How does a protein get a grip on a surface that is partly greasy, partly charged and partly loop? Our target, a bacterial DNA-binding transcriptional regulator of the ArsR family, poses that problem. Its N-terminal stretch mixes prolines with basic residues, and on the helices nearby, leucine and valine lie among charges of both signs. A binder has to cover the hydrocarbon without leaving those charges stranded.

Here is the target: MRRTPKPMLLDLVFAALSDATRRGLLTRLIDGEATVGELAEPLQMSLPAVSKHLRVLEDAGLLRRRINGRTHYITANPKPLHEAVNWIERHRQMWEGSFDKPASLVERAPPETPAGETGTPEMA

And here is the starting binder, a nanobody of 116 residues: QVQLVESGGGLVRTGGSLRLSCAASGSTSYVVNFKWYRQAPGLQREWIATIRYYQGNDYASSVEGRFTGSRENEETVYLYLNNLEPEDTAVYYCEVWDFLSEDTYWGQGTQVTVSS

This is the structural model for those sequences.
């Protein structure tokens, strides 16, 4: 891969998803492909404003285009979303596993023996 | 701020080839995909290719199979124009979206002229 630091794909995906309008656009695309006009109609936004949101999603890889003549049809692309979901789920499971271990320590507890909570990430 | 400079245009005969380049400079950390457009005299600007950092490239049907994009590095891409025809005569522009400034940036364009 190139050595020049570009943001990780996860960074682009999380930035793209941080906006409610963009999440709404992706939700609409679950129902099937659409043109820019079809996506803009329910939002009561200008076409340039919607196109800007779509460009953010496109550059994060969350959209695909299918071209038929001069018309561009837009579909959701789940591949980068899968990467974000996998990262979240993996870390959630690791954190929950850590909580499970402290629960057993609490049951046995009373001594002040520092059997240590696993503190990383949170053992709370 | 992002600046784009296209180069590589010129005069070629029908059937000839050219390599266009687009070089981005400035604050380019959040510029990942390059788009190529062209504008023939009297016509609207037409999208012809998208060169992606993390995914594969896309091409307009009018140029697919004849034009090929490639990436030299994070700030420079090429568009190889093969089997050129007179209708490919146009000014060719590159365009990027900067994720950080949330703006689109265009180059000045490079002229391609294909003679009979």
């Amino acid at each position: 891969m190139r050595r020049t630091p570009k943001p990780m794909l996860l960074d682009l995906v999380f930035a793209a998803l941080s906006d409610a309008t963009r999440r709404g656009l992706l939700t609409r695309l679950i129902d099937g492909e659409a043109t820019v006009g079809e996506l803009a109609e329910p939002l009561q936004m200008s076409l340039p404003a919607v196109s800007k949101h779509l460009r953010v999603l496109e550059d994060a890889g969350l959209l695909r285009r299918r071209i038929n003549g001069r018309t561009h049809y837009i579909t959701a692309n789940p591949k980068p979303l899968h990467e974000a979901v996998n990262w979240i789920e993996r870390h959630r499971q690791m954190w929950e596993g850590s909580f499970d271990k402290p629960a057993s320590l609490v049951e046995r507890a009373p001594p002040e023996t520092p059997a240590g909570e696993t503190g990383t990430p949170e053992m709370a | 701020q992002v600046q784009l400079v296209e180069s590589g245009g010129g005069l070629v005969r029908t059937g000839g080839s050219l390599r266009l380049s687009c070089a981005a400079s400035g604050s380019t950390s959040y510029v990942v995909n390059f788009k190529w457009y062209r504008q023939a005299p009297g016509l609207q600007r037409e999208w012809i290719a998208t060169i992606r950092y993390y995914q594969g490239n896309d091409y307009a049907s009018s140029v697919e199979g004849r034009f090929t994009g490639s990436r030299e590095n994070e700030e420079t891409v090429y568009l190889y124009l093969n089997n050129l025809e007179p209708e490919d005569t146009a000014v060719y522009y590159c365009e990027v979206w900067d994720f950080l400034s949330e703006d689109t940036y265009w180059g000045q364009g490079t002229q391609v002229t294909v003679s009979s």

Residues are numbered sequentially along each chain, with no antibody scheme. Every structure and binding effect I describe is computed, and none is measured.

At the start, the binder's CDR1 runs along the target's N-terminal loop, with T28 and V31 making backbone hydrogen bonds to target K6. From CDR2, Y53 leans on that lysine and Y54 covers target L9 and L12. From CDR3, W97 and F99 face the helix carrying target K52, R55, V56 and D59. Each mutant is built on the current lead and compared with it.

We begin with S29Y+D103E, which ranks far better than the start. In CDR1, binder S29 only grazes target P5, K6 and P7, whereas the tyrosine lies against them, and binder E75 gains salt bridges to target R3 and K6. Aromatic rings suit proline and the hydrocarbon stem of lysine. Position 103, in CDR3, has no lasting contact either way, so I suspect the tyrosine, though the pair is not separated. Both substitutions go into the current lead.

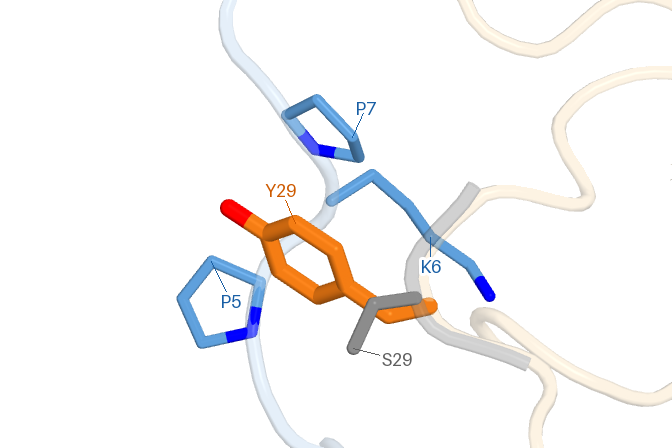
S29Y beside target P5, K6 and P7, with the old side chain in gray, the new one in orange and target residues in blue. Throughout, dashed lines are the polar contacts of just the one model drawn; a bond that most other predictions lack is treated as absent in the text.

Next is Q55W, in CDR2, and computed binding goes down. The glutamine only brushes the target, while tryptophan settles against target L9, G61, K79 and P80. Elsewhere, binder E75 loses its salt bridge to target R3, and binder F99 leaves target A60. The added bulk may be shifting contacts that matter more.

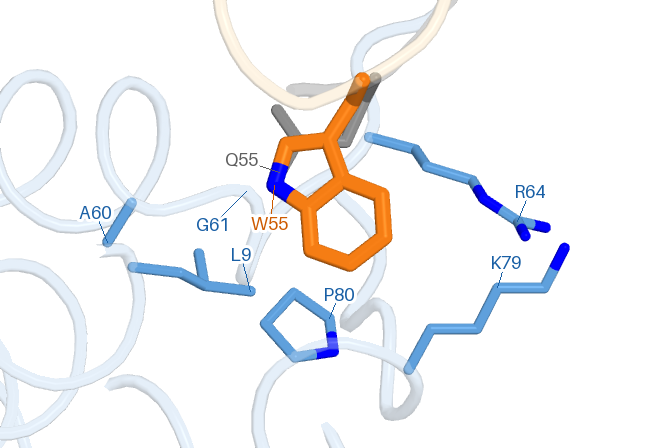
Q55W with target L9, G61, K79 and P80.

F99Y, in CDR3, is disfavored by the calculation. The phenylalanine touches target L12, V56, D59 and A60; tyrosine keeps L12 and reaches P7, but gives up the others. Binder W97 also loses target K52. Perhaps the hydroxyl is hard to accommodate in this largely nonpolar patch, and the ring moves.

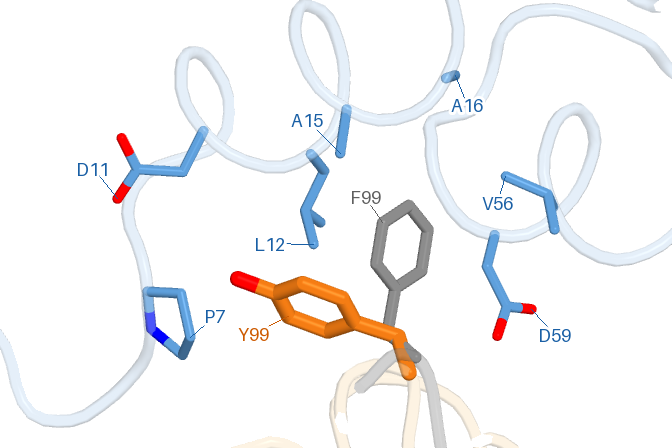
F99Y with target P7, L12, V56 and D59.

With Y29E+Q55D, computed binding falls sharply. The model cannot place this mutant reliably, so there are no new contacts to read. We remove the ring lying along target P5, K6 and P7 and introduce acids into CDR1 and CDR2. The target's basic character evidently does not guarantee a welcome for negative charge.

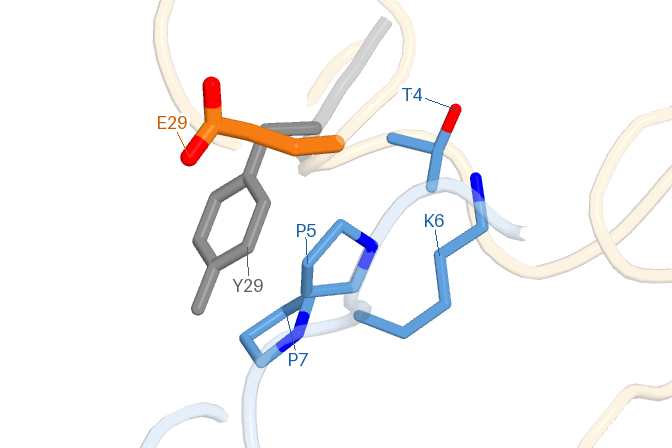
Y29E with target T4, P5, K6 and P7.

Now Y29F+Y53D, which ranks far worse, again without a trustworthy structure. Binder position 29 loses only a hydroxyl, while position 53 trades the ring resting on target K6 for a short carboxylate. The latter is chemically more drastic, but this mutant alone cannot assign the blame.

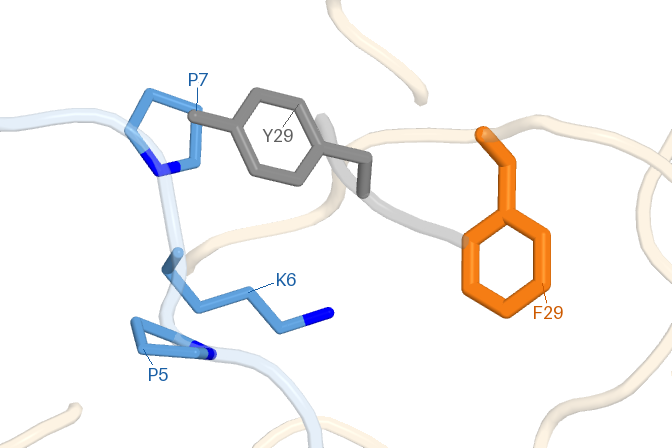
Y29F laid onto the earlier design's pose, with target P5, K6 and P7.

The calculation strongly disfavors Y53D+F99L, and finds no dependable arrangement of the complex. The lead's rings against target K6 and against the L12 and V56 patch are both gone. You might expect aspartate to pair with the lysine, but it cannot cover the lysine's stem as tyrosine does.

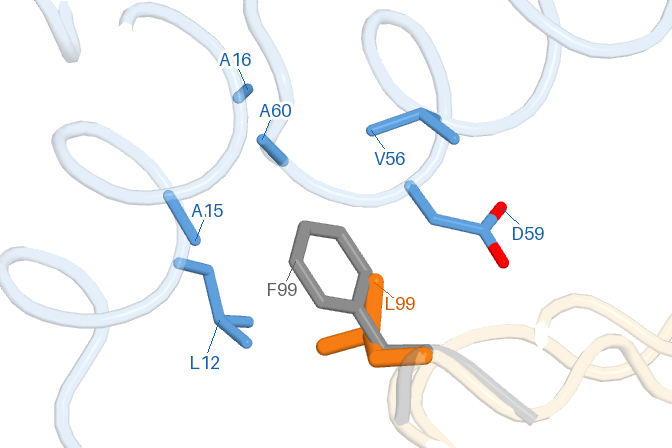
F99L laid onto the earlier design's pose, with target L12, V56, D59 and A60.

For F99L+L100A, computed binding goes up. Binder L99 retains only target V56 from the phenylalanine's contacts, and its CDR3 neighbor at 100 makes no persistent contact before or after. CDR1 adjusts: Y30 gains target L12, and V32 exchanges K6 for P7 and D59. Smaller side chains may let the loops settle, though I cannot divide the credit. Since L99 is tolerated here, Y53D looks the likelier culprit in the previous mutant. This pair joins the current lead.

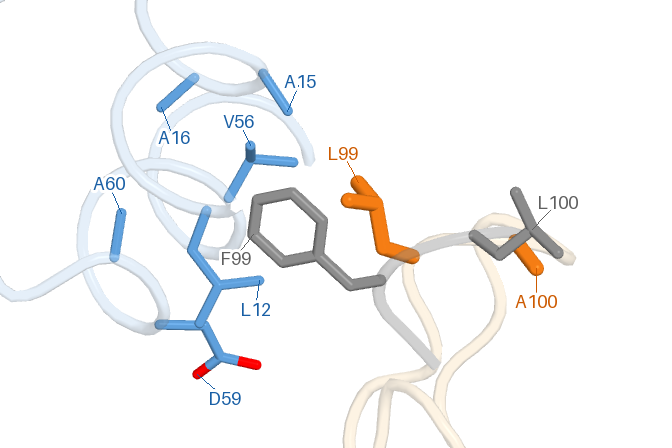
F99L+L100A with target L12, V56, D59 and A60.

R52Y+W97V ranks worse. In CDR2, tyrosine removes a positive charge close to target R64, lies against that arginine and hydrogen-bonds to the backbone of target R65. But where binder W97 spans target K52, R55, V56 and D59, valine reaches only R55, and binder Y54 loses a hydrogen bond to the L9 backbone. The lost coverage plausibly outweighs the relief of repulsion.

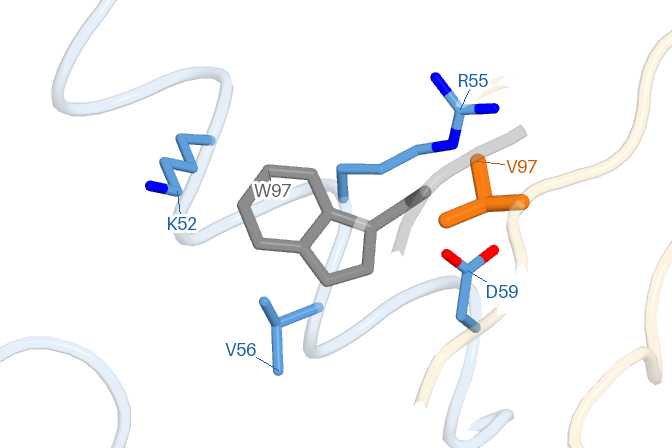
W97V with target K52, R55, V56 and D59.

Take N33R+Y53D: computed binding drops steeply, and the binder's position becomes uncertain. In the lead, N33 of CDR1 hydrogen-bonds to target D59. Arginine could pair with that acid in principle, but it is much longer, and target R55 is nearby. With Y53D also present, we learn little about the arginine itself.

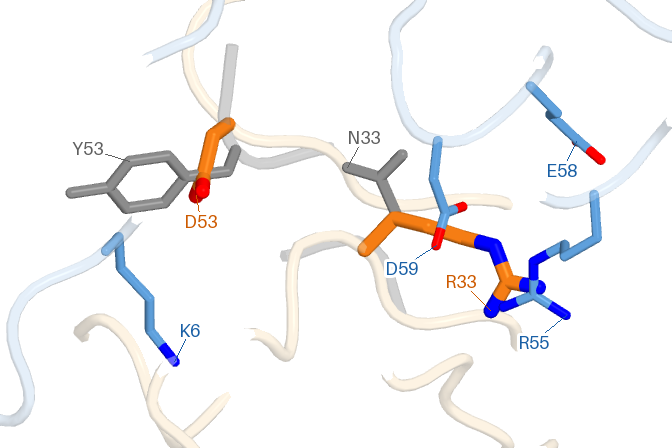
N33R+Y53D laid onto the earlier design's pose, with target K6, R55, E58 and D59.

V31D+D58W is heavily disfavored, and the calculation offers no credible geometry. In the lead, binder V31 makes a backbone hydrogen bond to target K6, and binder D58, in CDR2, forms a salt bridge with target R64. Tryptophan cannot keep that charge pair, and aspartate might unsettle CDR1. Either could be responsible.

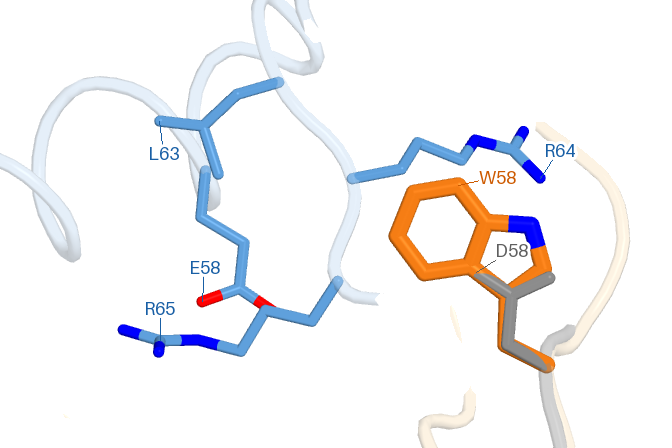
D58W laid onto the earlier design's pose, with target E58, L63, R64 and R65.

Y29V+Y53L ranks far worse. Binder V29 merely skims target T4 through P7, where the tyrosine lay firmly. L53 still touches target K6, but binder Y30 loses target L12, and Y54 loses its hydrogen bond to the L9 backbone. Being hydrophobic seems insufficient here; the loop may need the reach and flat face of a ring.

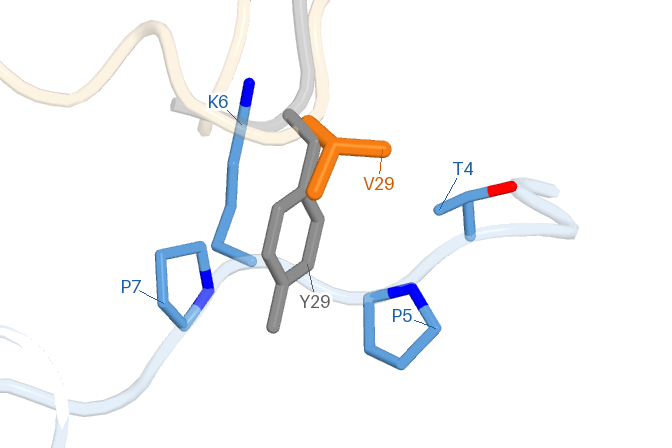
Y29V with target T4, P5, K6 and P7.

W97F is favored by the calculation. Phenylalanine keeps target K52, R55 and V56 and releases D59. Binder Y29 gains target R2, E74 gains P5 and L99 gains L12, while Y30 and V32 give up their recent gains. This substitution stands alone, so the credit is its own. My reading is that the smaller ring fits more easily yet still covers the helix, as valine does not. F97 enters the current lead.

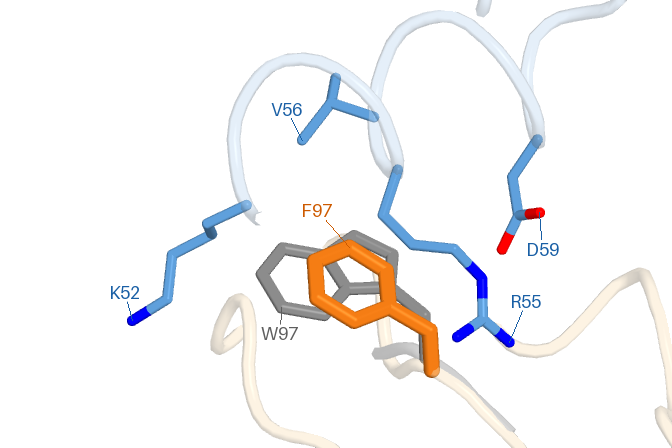
W97F with target K52, R55, V56 and D59.

With Y29F+Y53F, computed binding goes down. Binder F29 stays against target P5, K6 and P7, and F53 against K6, but position 29 loses target R2, and binder E74 loses P5. Only the hydroxyls have been removed, so at least one appears useful, although no hydrogen bond from either is identified.

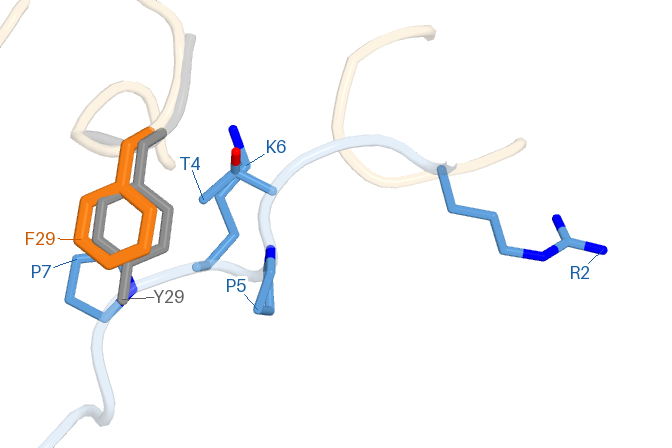
Y29F with target R2, T4, P5, K6 and P7.

T28Y+L99I comes out ranking far worse. Binder T28's backbone hydrogen bond to target K6 disappears, the new tyrosine finds no stable partner, and neighboring Y29 comes away from target R2, P5 and K6. Isoleucine at 99 keeps target V56 and D59 but loses L12. The disturbance to CDR1 looks the more serious, though that is an inference.

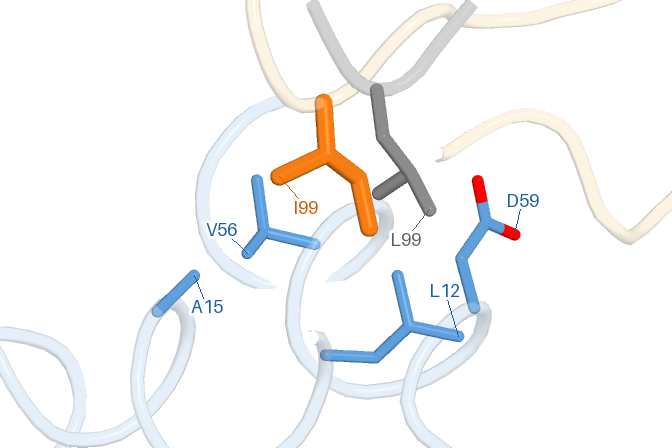
L99I with target L12, A15, V56 and D59.

The calculation strongly disfavors Y30S+F97T, leaving no convincing model of the complex. In the lead, binder Y30 rests on target P7, and F97 on target K52, R55 and V56. Small polar side chains would presumably leave both surfaces poorly covered.

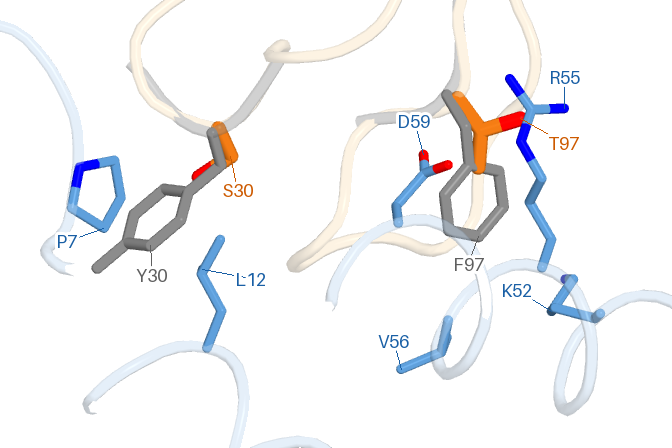
Y30S+F97T laid onto the earlier design's pose, with target P7, L12, K52, R55 and V56.

Q55R+E102D ranks worse. Binder R55 trades the glutamine's faint contacts with target L9 and G61 for faint ones with K79 and P80, bringing a positive charge toward a lysine. In CDR3, D102 keeps the backbone hydrogen bond to target K52 but loses the glutamate's packing against K52 and V56, probably because it is shorter. Binder E74 gains a salt bridge to target R3, but Y29 loses R2 and F97 loses K52.

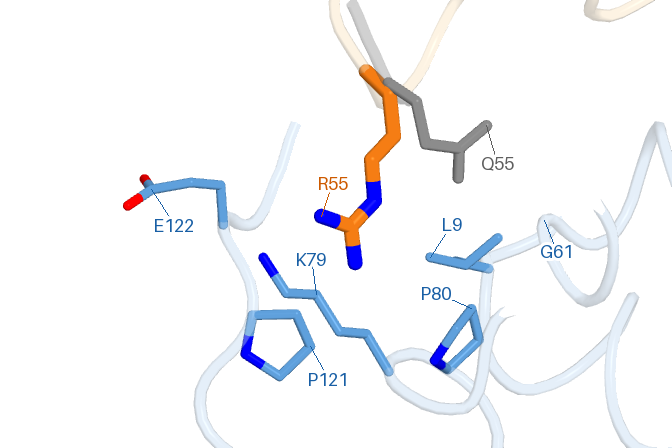
Q55R with target L9, G61, K79 and P80.

The best design, then, carries S29Y+W97F+F99L+L100A+D103E. It ranks far better than the start, and its interface is predicted with confidence.

Its sequence is: QVQLVESGGGLVRTGGSLRLSCAASGSTYYVVNFKWYRQAPGLQREWIATIRYYQGNDYASSVEGRFTGSRENEETVYLYLNNLEPEDTAVYYCEVFDLASEETYWGQGTQVTVSS

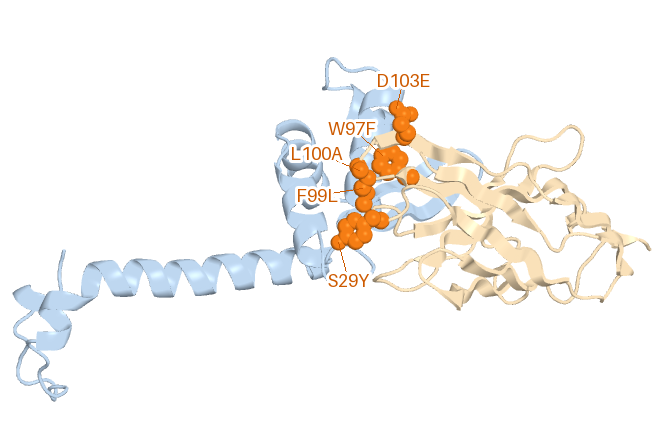
The final complex, with the target in pale blue, the binder in pale orange and side chains that differ from the start as orange spheres.

So what does this target want? Along its N-terminal loop, the predictions favor aromatic cover: binder Y29 over target R2 and P5 through P7, Y30 on P7, Y53 on K6, and Y54 reaching L9 and L12. They favor keeping T28 and V31, whose backbones hold target K6.

On the helical face, they favor hydrophobic side chains of moderate size, with phenylalanine at binder 97 and leucine at 99, the latter alongside A100. Around these, the modelled polar partners are binder N33 with target D59, K35 with E58, E95 with R55, E102 with K52, and E75 with K6.

The predictions argue against tyrosine at binder 99 and against replacing Q55, where every substitution tried belongs to a mutant that ranks worse. They also argue against small or acidic replacements for the rings at 29, 30, 53 and 97, though that evidence comes from paired substitutions. For all its positive charge, this site seems to favor a binder that covers its prolines and the stems of its basic residues with well-fitted rings.